# Nanobody variants against indole-3-glycerol phosphate synthase

The target is indole-3-glycerol phosphate synthase from Clostridia.

Target sequence: MILDEIVKAKRPQLELEKQNMPLTKIIEECSGKVTRDFKKVLGKEEISIIAEIKKASPSKGIIVEDFDPVGIAKIYESIDIDAVSVLTEKNFFKGSDKYISKVKGVNSKPILRKDFIIDTYQIYQSKFIGADAILLITAILKDKLKDYYNLAQSIGLQCLVEVHDEEELEIALEAGCSIVGINNRNLKDFTEDLKNTERIIKKIPEKVLVVSESAIKAPEDIRYLKELGVNAVLIGETFMRNIKDEYKLRDFIKQSKF

Starting nanobody, numbered sequentially along the chain: EVQLLESGGGEVQPGGSLRLSCAASGFTVSTVDMSWYRQAPGKQREWVSHITKGGSTAYAESVKGRFTISRDNAKNTLYLQMSSLRAEDTAVYYCARLNIVNLLFNLVWGQGTLVTVKP

Here is the predicted structure of the unmutated complex.
């Protein structure tokens, strides 16, 4: 339901983006761009943390009123996180494509573009704006997931492939995805349950890296997830609500990495 | 077999004009997106102009108002009308078409035509 609204709003925006930055232009300008290794930072013995830069979400509204993505990226550079997730979706998350290059200028970690990919143009666009990895949502792409995954790989982008249930996991595994994100938030009613990770991870081969997304509020949640075999956690709201208290962020991370 | 053959380059004085042509074969110019690029010595190839299969055009800021992309469907030819030429317009100019193979987009290039604007 919310996912359908986001996709519907994205289509006319995308047509304007194609007019302003034609594919004939961005293909050539993507040539030679080098990406940071997103997968490498997720394969460690200790839990990896993907720290998100997010102003708003459909379920929570505005999270950070005085939003400074460059300032946030500098804070994230100074603390022990492993990758940065940047929202670029404009309407529902109040993001911008321009944030990717700005964040990359002040932060050395791999950058995940968090957006809603519905068209292969966006894969080239993601490389062009400087992303190191992209989000592919199985609920959106369905039968197209494998082709989109292969395209991203062919131009040097790594993918976090998001699933919400076991059916979507089967699609992701059949496509050959090497990094799977389990979203603990139900996108129909916004309920959150970390046990969604427990149910789904049981069916994931050990060689596939697992990221748990949403509903992570305390270091105890991360301990639970690591005991399940999760390789990384993606944390947005919890970090954004505490972004001005660097001691609290450092303490959270210290208690989480064991 | 897709082929693109550029012509019309040459030497010109500052402020002068040239029209570049790109004769296409193996496809119809009105059925695909097409583009002009240029490459100055020692620099990367840069996008100059674009025309969609539907006829919409776009230009790089550096050439807007001075260059016009067009096509003649009867002659199956793409054009770049260049006016008010400057020294910085000196480059090899390439015609390109958008190509799609298994969802992978790339450009198919012509051989290029040299434009020299004398200092």
């Amino acid at each position: 339901m919310i996912l359908d609204e986001i996709v519907k709003a994205k289509r006319p925006q995308l047509e304007l983006e194609k007019q302003n930055m034609p594919l004939t232009k961005i293909i050539e300008e993507c040539s030679g761009k080098v990406t940071r290794d997103f997968k490498k930072v997720l394969g460690k013995e200790e839990i990896s943390i993907i720290a998100e830069i997010k102003k708003a979400s459909p379920s929570k509204g505005i999270i950070v009123e005085d939003f400074d993505p460059v300032g946030i990226a500098k804070i994230y550079e100074s603390i022990d996180i492993d990758a940065v997730s940047v929202l670029t979706e404009k309407n529902f998350f109040k993001g911008s494509d321009k944030y990717i290059s700005k964040v990359k200028g002040v932060n050395s970690k791999p950058i995940l573009r968090k957006d809603f990919i519905i068209d292969t143009y966006q894969i080239y666009q993601s490389k062009f704006i400087g992303a190191d990895a992209i989000l592919l949502i199985t609920a959106i792409l369905k039968d197209k997931l494998k082709d989109y995954y292969n395209l991203a790989q062919s131009i040097g982008l790594q993918c976090l492939v998001e699933v919400h249930d076991e059916e979507e996991l089967e699609i992701a595994l059949e496509a050959g995805c090497s990094i799977v994100g389990i979203n603990n938030r139900n996108l129909k009613d916004f309920t959150e349950d970390l046990k969604n990770t427990e149910r789904i991870i049981k069916k994931i081969p050990e060689k596939v890296l697992v990221v748990s997304e949403s509903a992570i509020k305390a270091p105890e949640d991360i301990r639970y997830l690591k005991e399940l075999g999760v390789n990384a956690v993606l944390i947005g709201e919890t970090f954004m609500r505490n972004i001005k208290d660097e001691y609290k962020l450092r303490d959270f991370i210290k208690q989480s990495k064991f | 077999e897709v082929q693109l053959l550029e012509s019309g380059g040459g030497e010109v004085q500052p402020g002068g004009s040239l029209r570049l042509s790109c004769a296409a074969s193996g496809f119809t110019v009105s059925t695909v997106d097409m583009s002009w690029y240029r490459q100055a010595p020692g620099k990367q190839r840069e996008w100059v102009s674009h025309i969609t299969k539907g006829g919409s055009t776009a230009y790089a800021e550096s050439v807007k108002g001075r260059f016009t992309i067009s096509r003649d469907n009867a002659k199956n030819t793409l054009y770049l009308q260049m006016s008010s030429l400057r020294a910085e317009d000196t480059a090899v100019y390439y015609c390109a078409r958008l190509n799609i193979v298994n969802l992978l987009f790339n450009l198919v290039w012509g051989q290029g035509t040299l434009v020299t604007v004398k200092p």

All structures and binding effects described here are computed predictions rather than measurements.

## 1. L98A and L103Y

Two CDR3 mutations, L98A and L103Y, lower predicted affinity sharply relative to the starting nanobody, which remains the reference (the best design so far). The original leucines lie against target L23 and D147, respectively. Alanine removes hydrophobic surface and tyrosine adds bulk, but the candidate cannot be placed reliably, and either could be responsible.

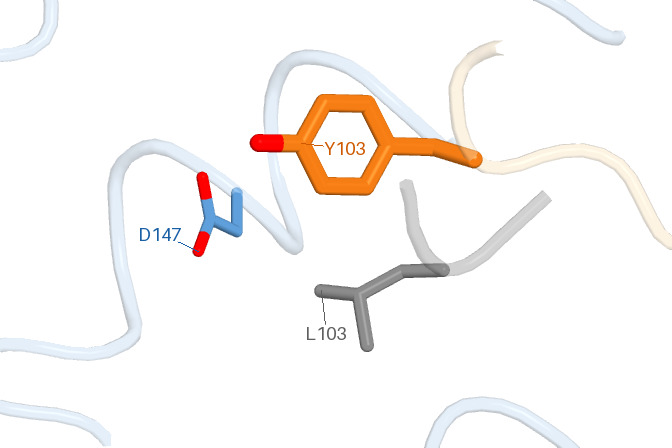
L103Y overlaid on the reference pose near target D147, with the old side chain gray, the new orange and target residues blue. Here and below, any dashes link polar atoms that lie close in one sampled model; only those that persist from model to model count as bonds in the text.

## 2. L98K, L103Y and F105H

With L98K, L103Y and F105H, computed binding goes far down. In the reference, F105 rests on target L23, I27 and Y124, and its backbone hydrogen-bonds to Y124. No dependable pose emerges, although polar residues at 98 and 105 plausibly suit this hydrophobic patch poorly.

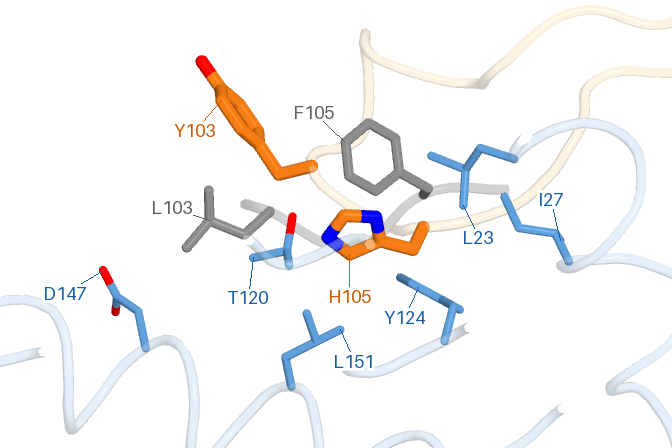
F105H and L103Y overlaid on the reference pose, with target L23, I27, Y124 and D147.

## 3. L104I and F105R

The candidate carrying L104I and F105R is predicted to bind worse. Binder L104 only grazes the target around L151 and S154, whereas F105 has established nonpolar contacts. Introducing a charge there may be costly, but the pose is uncertain and the mutations are not separated.

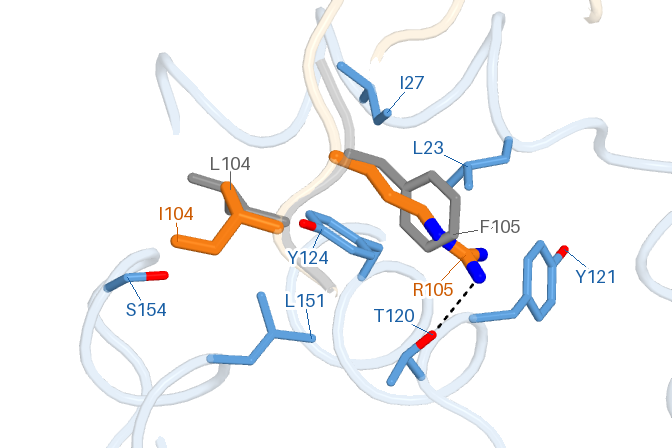
F105R and L104I with target L23, I27, Y124 and L151.

## 4. S35L, L103R and L104I

Together, S35L, L103R and L104I are predicted to destabilize the complex. S35 in CDR1 sits against target T24, where leucine may be too large. Arginine at 103 could in principle pair with target D147, but there is no reliable structure to support such a salt bridge.

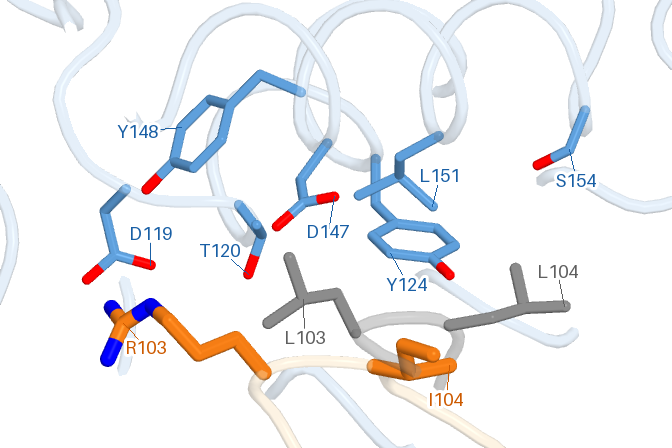
L103R and L104I superimposed on the reference pose near target Y124, D147 and L151.

## 5. L104H

Predicted affinity is higher with L104H. Where leucine made glancing contact, histidine packs against target L151 and S154 and hydrogen-bonds to S154, while binder Y37 loses its packing on target T24. A polar ring seems to suit this mixed helical surface. The candidate becomes the reference.

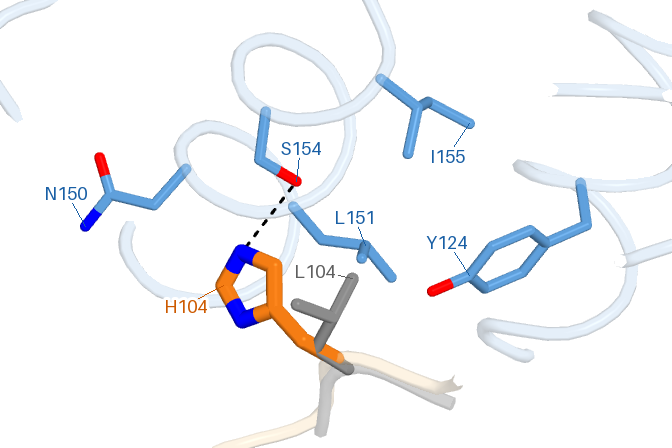
L104H beside target Y124, L151 and S154.

## 6. L98I

L98I alone is predicted to be very harmful. In the reference, L98 only brushes target L23, T24 and I27, and the candidate has no trustworthy pose, so contacts do not explain the size of the loss. Leucine's particular shape may support the base of CDR3.

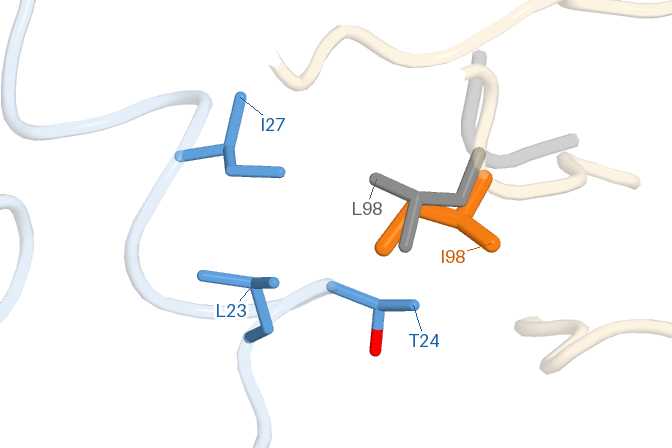
L98I with target L23, T24 and I27.

## 7. L98V, H104I and F105P

Computed binding drops steeply with L98V, H104I and F105P. The new contacts are unresolved, but isoleucine cannot reproduce the histidine's hydrogen bond to target S154. Valine also branches next to the backbone, like the isoleucine of candidate 6, so position 98 could account for much of the loss.

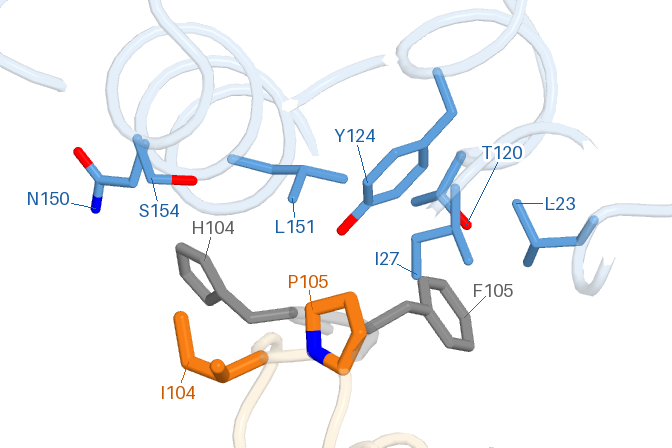
F105P and H104I overlaid on the reference pose, with target L23, I27, Y124 and S154.

## 8. H50Q and L103Y

Pairing H50Q with L103Y gives much lower predicted affinity. H50 in CDR2 lies against target P22 and T24 and hydrogen-bonds to T24, a fit that flexible glutamine may not preserve. Tyrosine again replaces the leucine beside target D147. Without a credible pose or single mutants, the cause stays open.

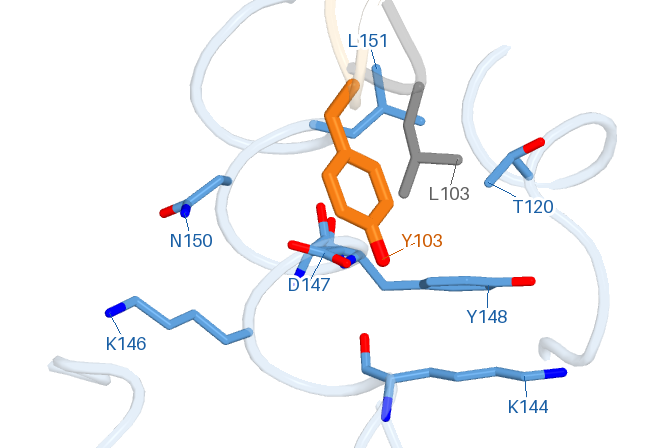
L103Y superimposed on the reference pose near target T120, D147 and L151.

## 9. G54D and F105P

G54D and F105P are predicted to stabilize the complex, and both enter the reference. Proline keeps the packing on target L23, I27 and Y124 but loses the backbone hydrogen bond, while position 54 has no persistent contact before or after. Binder W47 and L98 gain packing on target T24, as Y37 loses its hydrogen bond to the target K25 backbone and H104 its packing on target S154. A smaller residue at 105 may let the interface resettle.

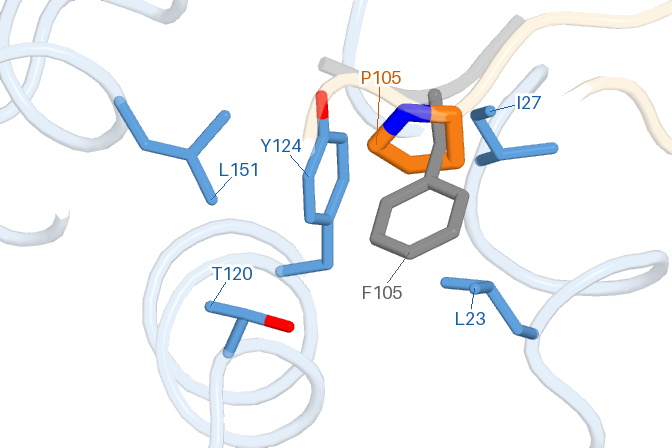
F105P against target L23, I27 and Y124.

## 10. H104L and P105A

Computed binding goes up greatly with H104L and P105A, making this the reference. Alanine packs on target Y124 and restores the backbone hydrogen bond to it, though proline's contacts with L23 and I27 lapse. The binder L103 backbone now also bonds to Y124, and Y37 regains its bond to target K25. Because leucine at 104 gives up histidine's packing on target L151, alanine is the likelier contributor, although it is not tested alone.

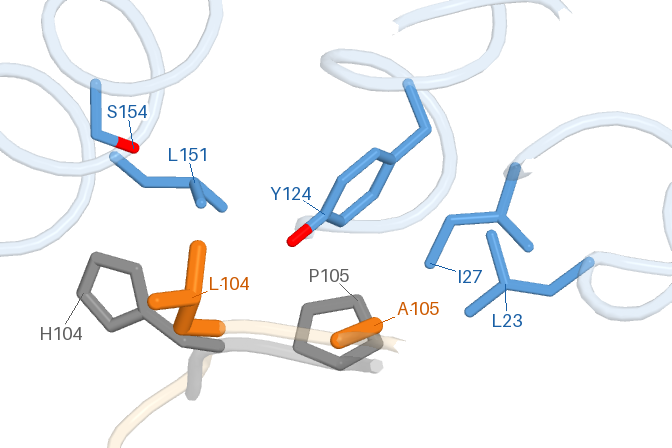
P105A and H104L with target I27, Y124, L151 and S154.

## 11. T52S, S56H and L104R

The combination of T52S, S56H and L104R is predicted to bind better and is carried forward. H56 reaches target Q19, where serine had no lasting contact, and R104 packs against target S154, which leucine merely skimmed. Position 52 stays unengaged. Binder A58 and A105 gain contacts with target P22 and I27, respectively, while hydrogen bonds from Y37 to target K25 and W47 to target T24 disappear. The longer side chains probably extend the interface.

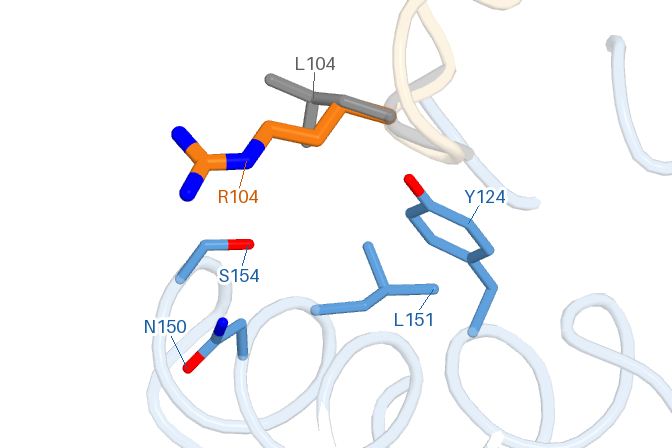
L104R beside target N150, L151 and S154.

## 12. S35N, H50Q and L107H

S35N, H50Q and L107H are predicted to destabilize the complex severely. All the replaced residues touch target T24 in the reference. The candidate finds no well-defined pose, which suggests that the close fit around this threonine tolerates simultaneous changes poorly.

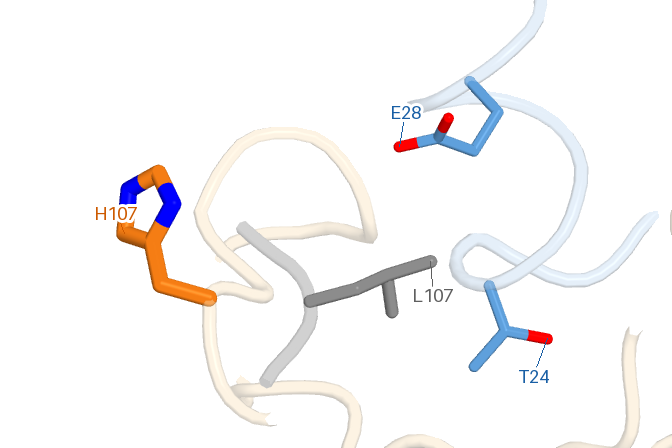
L107H overlaid on the reference pose near target T24 and E28.

## 13. A105F

Restoring phenylalanine through A105F makes predicted affinity far lower. Alanine's contacts with target I27 and Y124 give way to a different pose, in which F105 meets target C30, S31, K127 and I155 and forms backbone hydrogen bonds with G32 and K33. Phenylalanine occupied the original site in the starting nanobody, but a small residue appears to fit much better in this background.

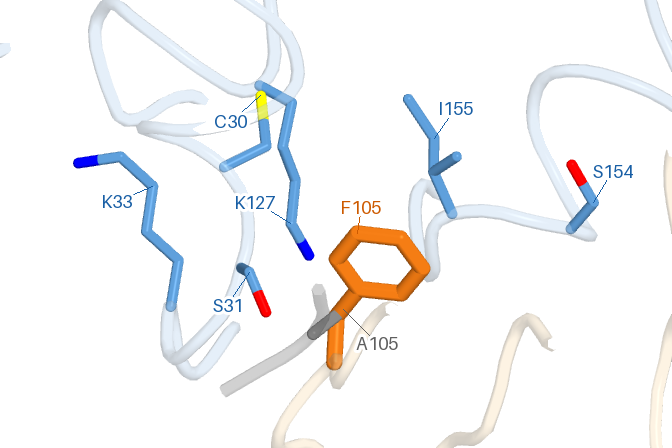
A105F with the old binder laid onto the new pose, near target C30, S31, K127 and I155.

## 14. H50S, A58L and N106W

As a group, H50S, A58L and N106W are predicted to be harmless but bring no gain, so the reference stands. Serine retains the hydrogen bond to target T24 without histidine's packing, and binder W47 loses contact with target P22. L58 touches target N20 as well as P22, perhaps compensating. Either residue at 106 scarcely reaches target I27.

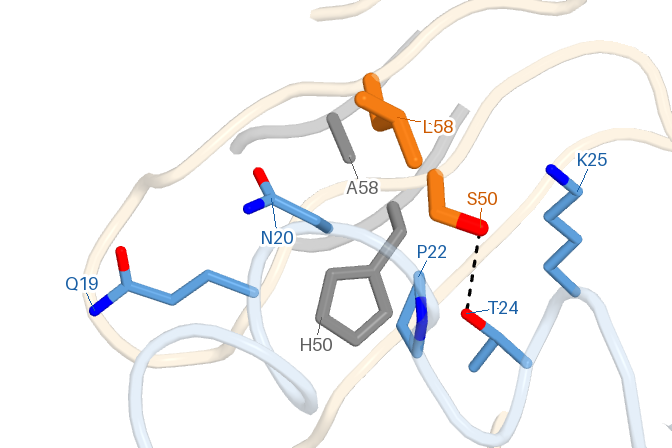
H50S and A58L with target N20, P22 and T24.

## 15. D33E and L107I

Computed binding goes down with D33E and L107I. Position 33 remains marginal to target T24, while residue 107 shifts its packing from T24 to I27. Binder W47 gains packing and a hydrogen bond at T24, but these apparently do not make up for the leucine.

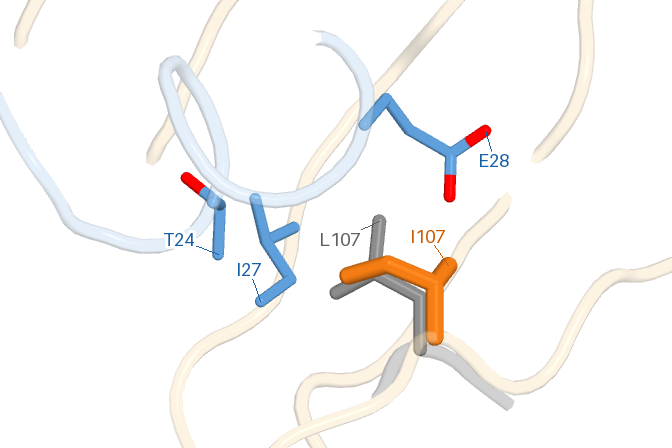
L107I with target T24, I27 and E28.

## 16. H56Y

H56Y leaves predicted affinity about the same, and the reference keeps histidine. Both rings lie against target Q19, suggesting that a flat side chain of either kind serves here.

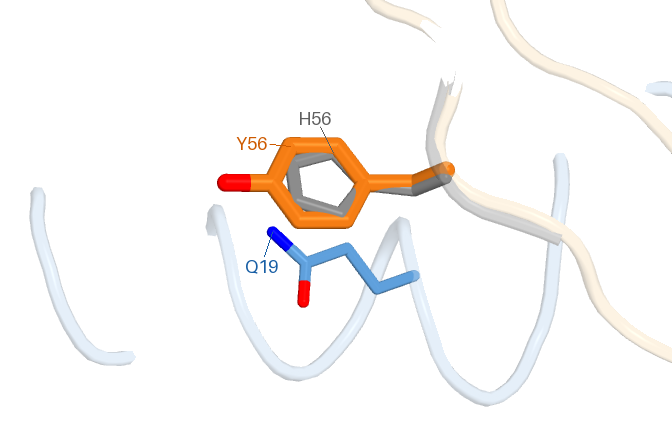
H56Y beside target Q19.

## 17. L107R

The L107R candidate is predicted to bind far worse. Leucine packs against target T24, whereas the arginine variant cannot be positioned with confidence. A long, charged side chain probably fits this site badly, even with target E28 nearby.

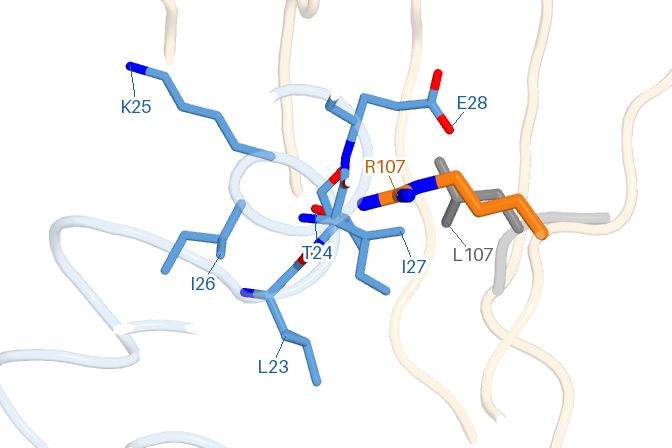
L107R overlaid on the reference pose near target T24, I27 and E28.

## What the predictions favor

Candidate 11 is the best overall, with far higher predicted affinity than the starting nanobody and a confidently modelled interface. It carries T52S, G54D, S56H, L104R and F105A.

Final sequence: EVQLLESGGGEVQPGGSLRLSCAASGFTVSTVDMSWYRQAPGKQREWVSHISKDGHTAYAESVKGRFTISRDNAKNTLYLQMSSLRAEDTAVYYCARLNIVNLRANLVWGQGTLVTVKP

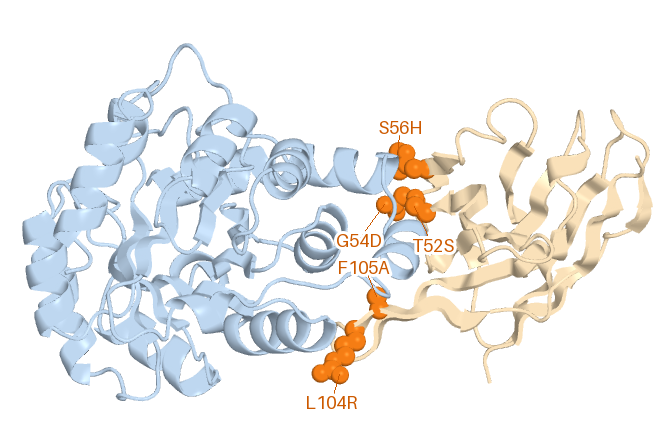
The final complex, with the target pale blue, the binder pale orange and side chains that differ from the start as orange spheres.

The predictions favor a close fit around target T24, supplied by a small S35, a hydrogen-bonding H50 and leucine at 107. Framework aromatics, never varied here, flank this site: W47 covers target P22 and K25, Y37 and W109 meet target E28, and Y37 also bonds to the T24 backbone.

In CDR3, they favor leucine at 98 against target L23, leucine at 103 against target T120 and D147, and alanine at 105, which touches target I27 and Y124 while its backbone bonds to Y124. The edges appear more permissive, accepting histidine or tyrosine at 56 beside target Q19, and histidine, leucine or arginine at 104 near target S154.

The clearest substitutions to avoid are isoleucine at 98, arginine at 107 and a return to phenylalanine at 105, each of which alone lowers computed binding sharply. Other replacements at 98 and 107, larger residues at 35, H50Q, L103Y and L104I occur only in unfavorable combinations, so the case against each is less direct.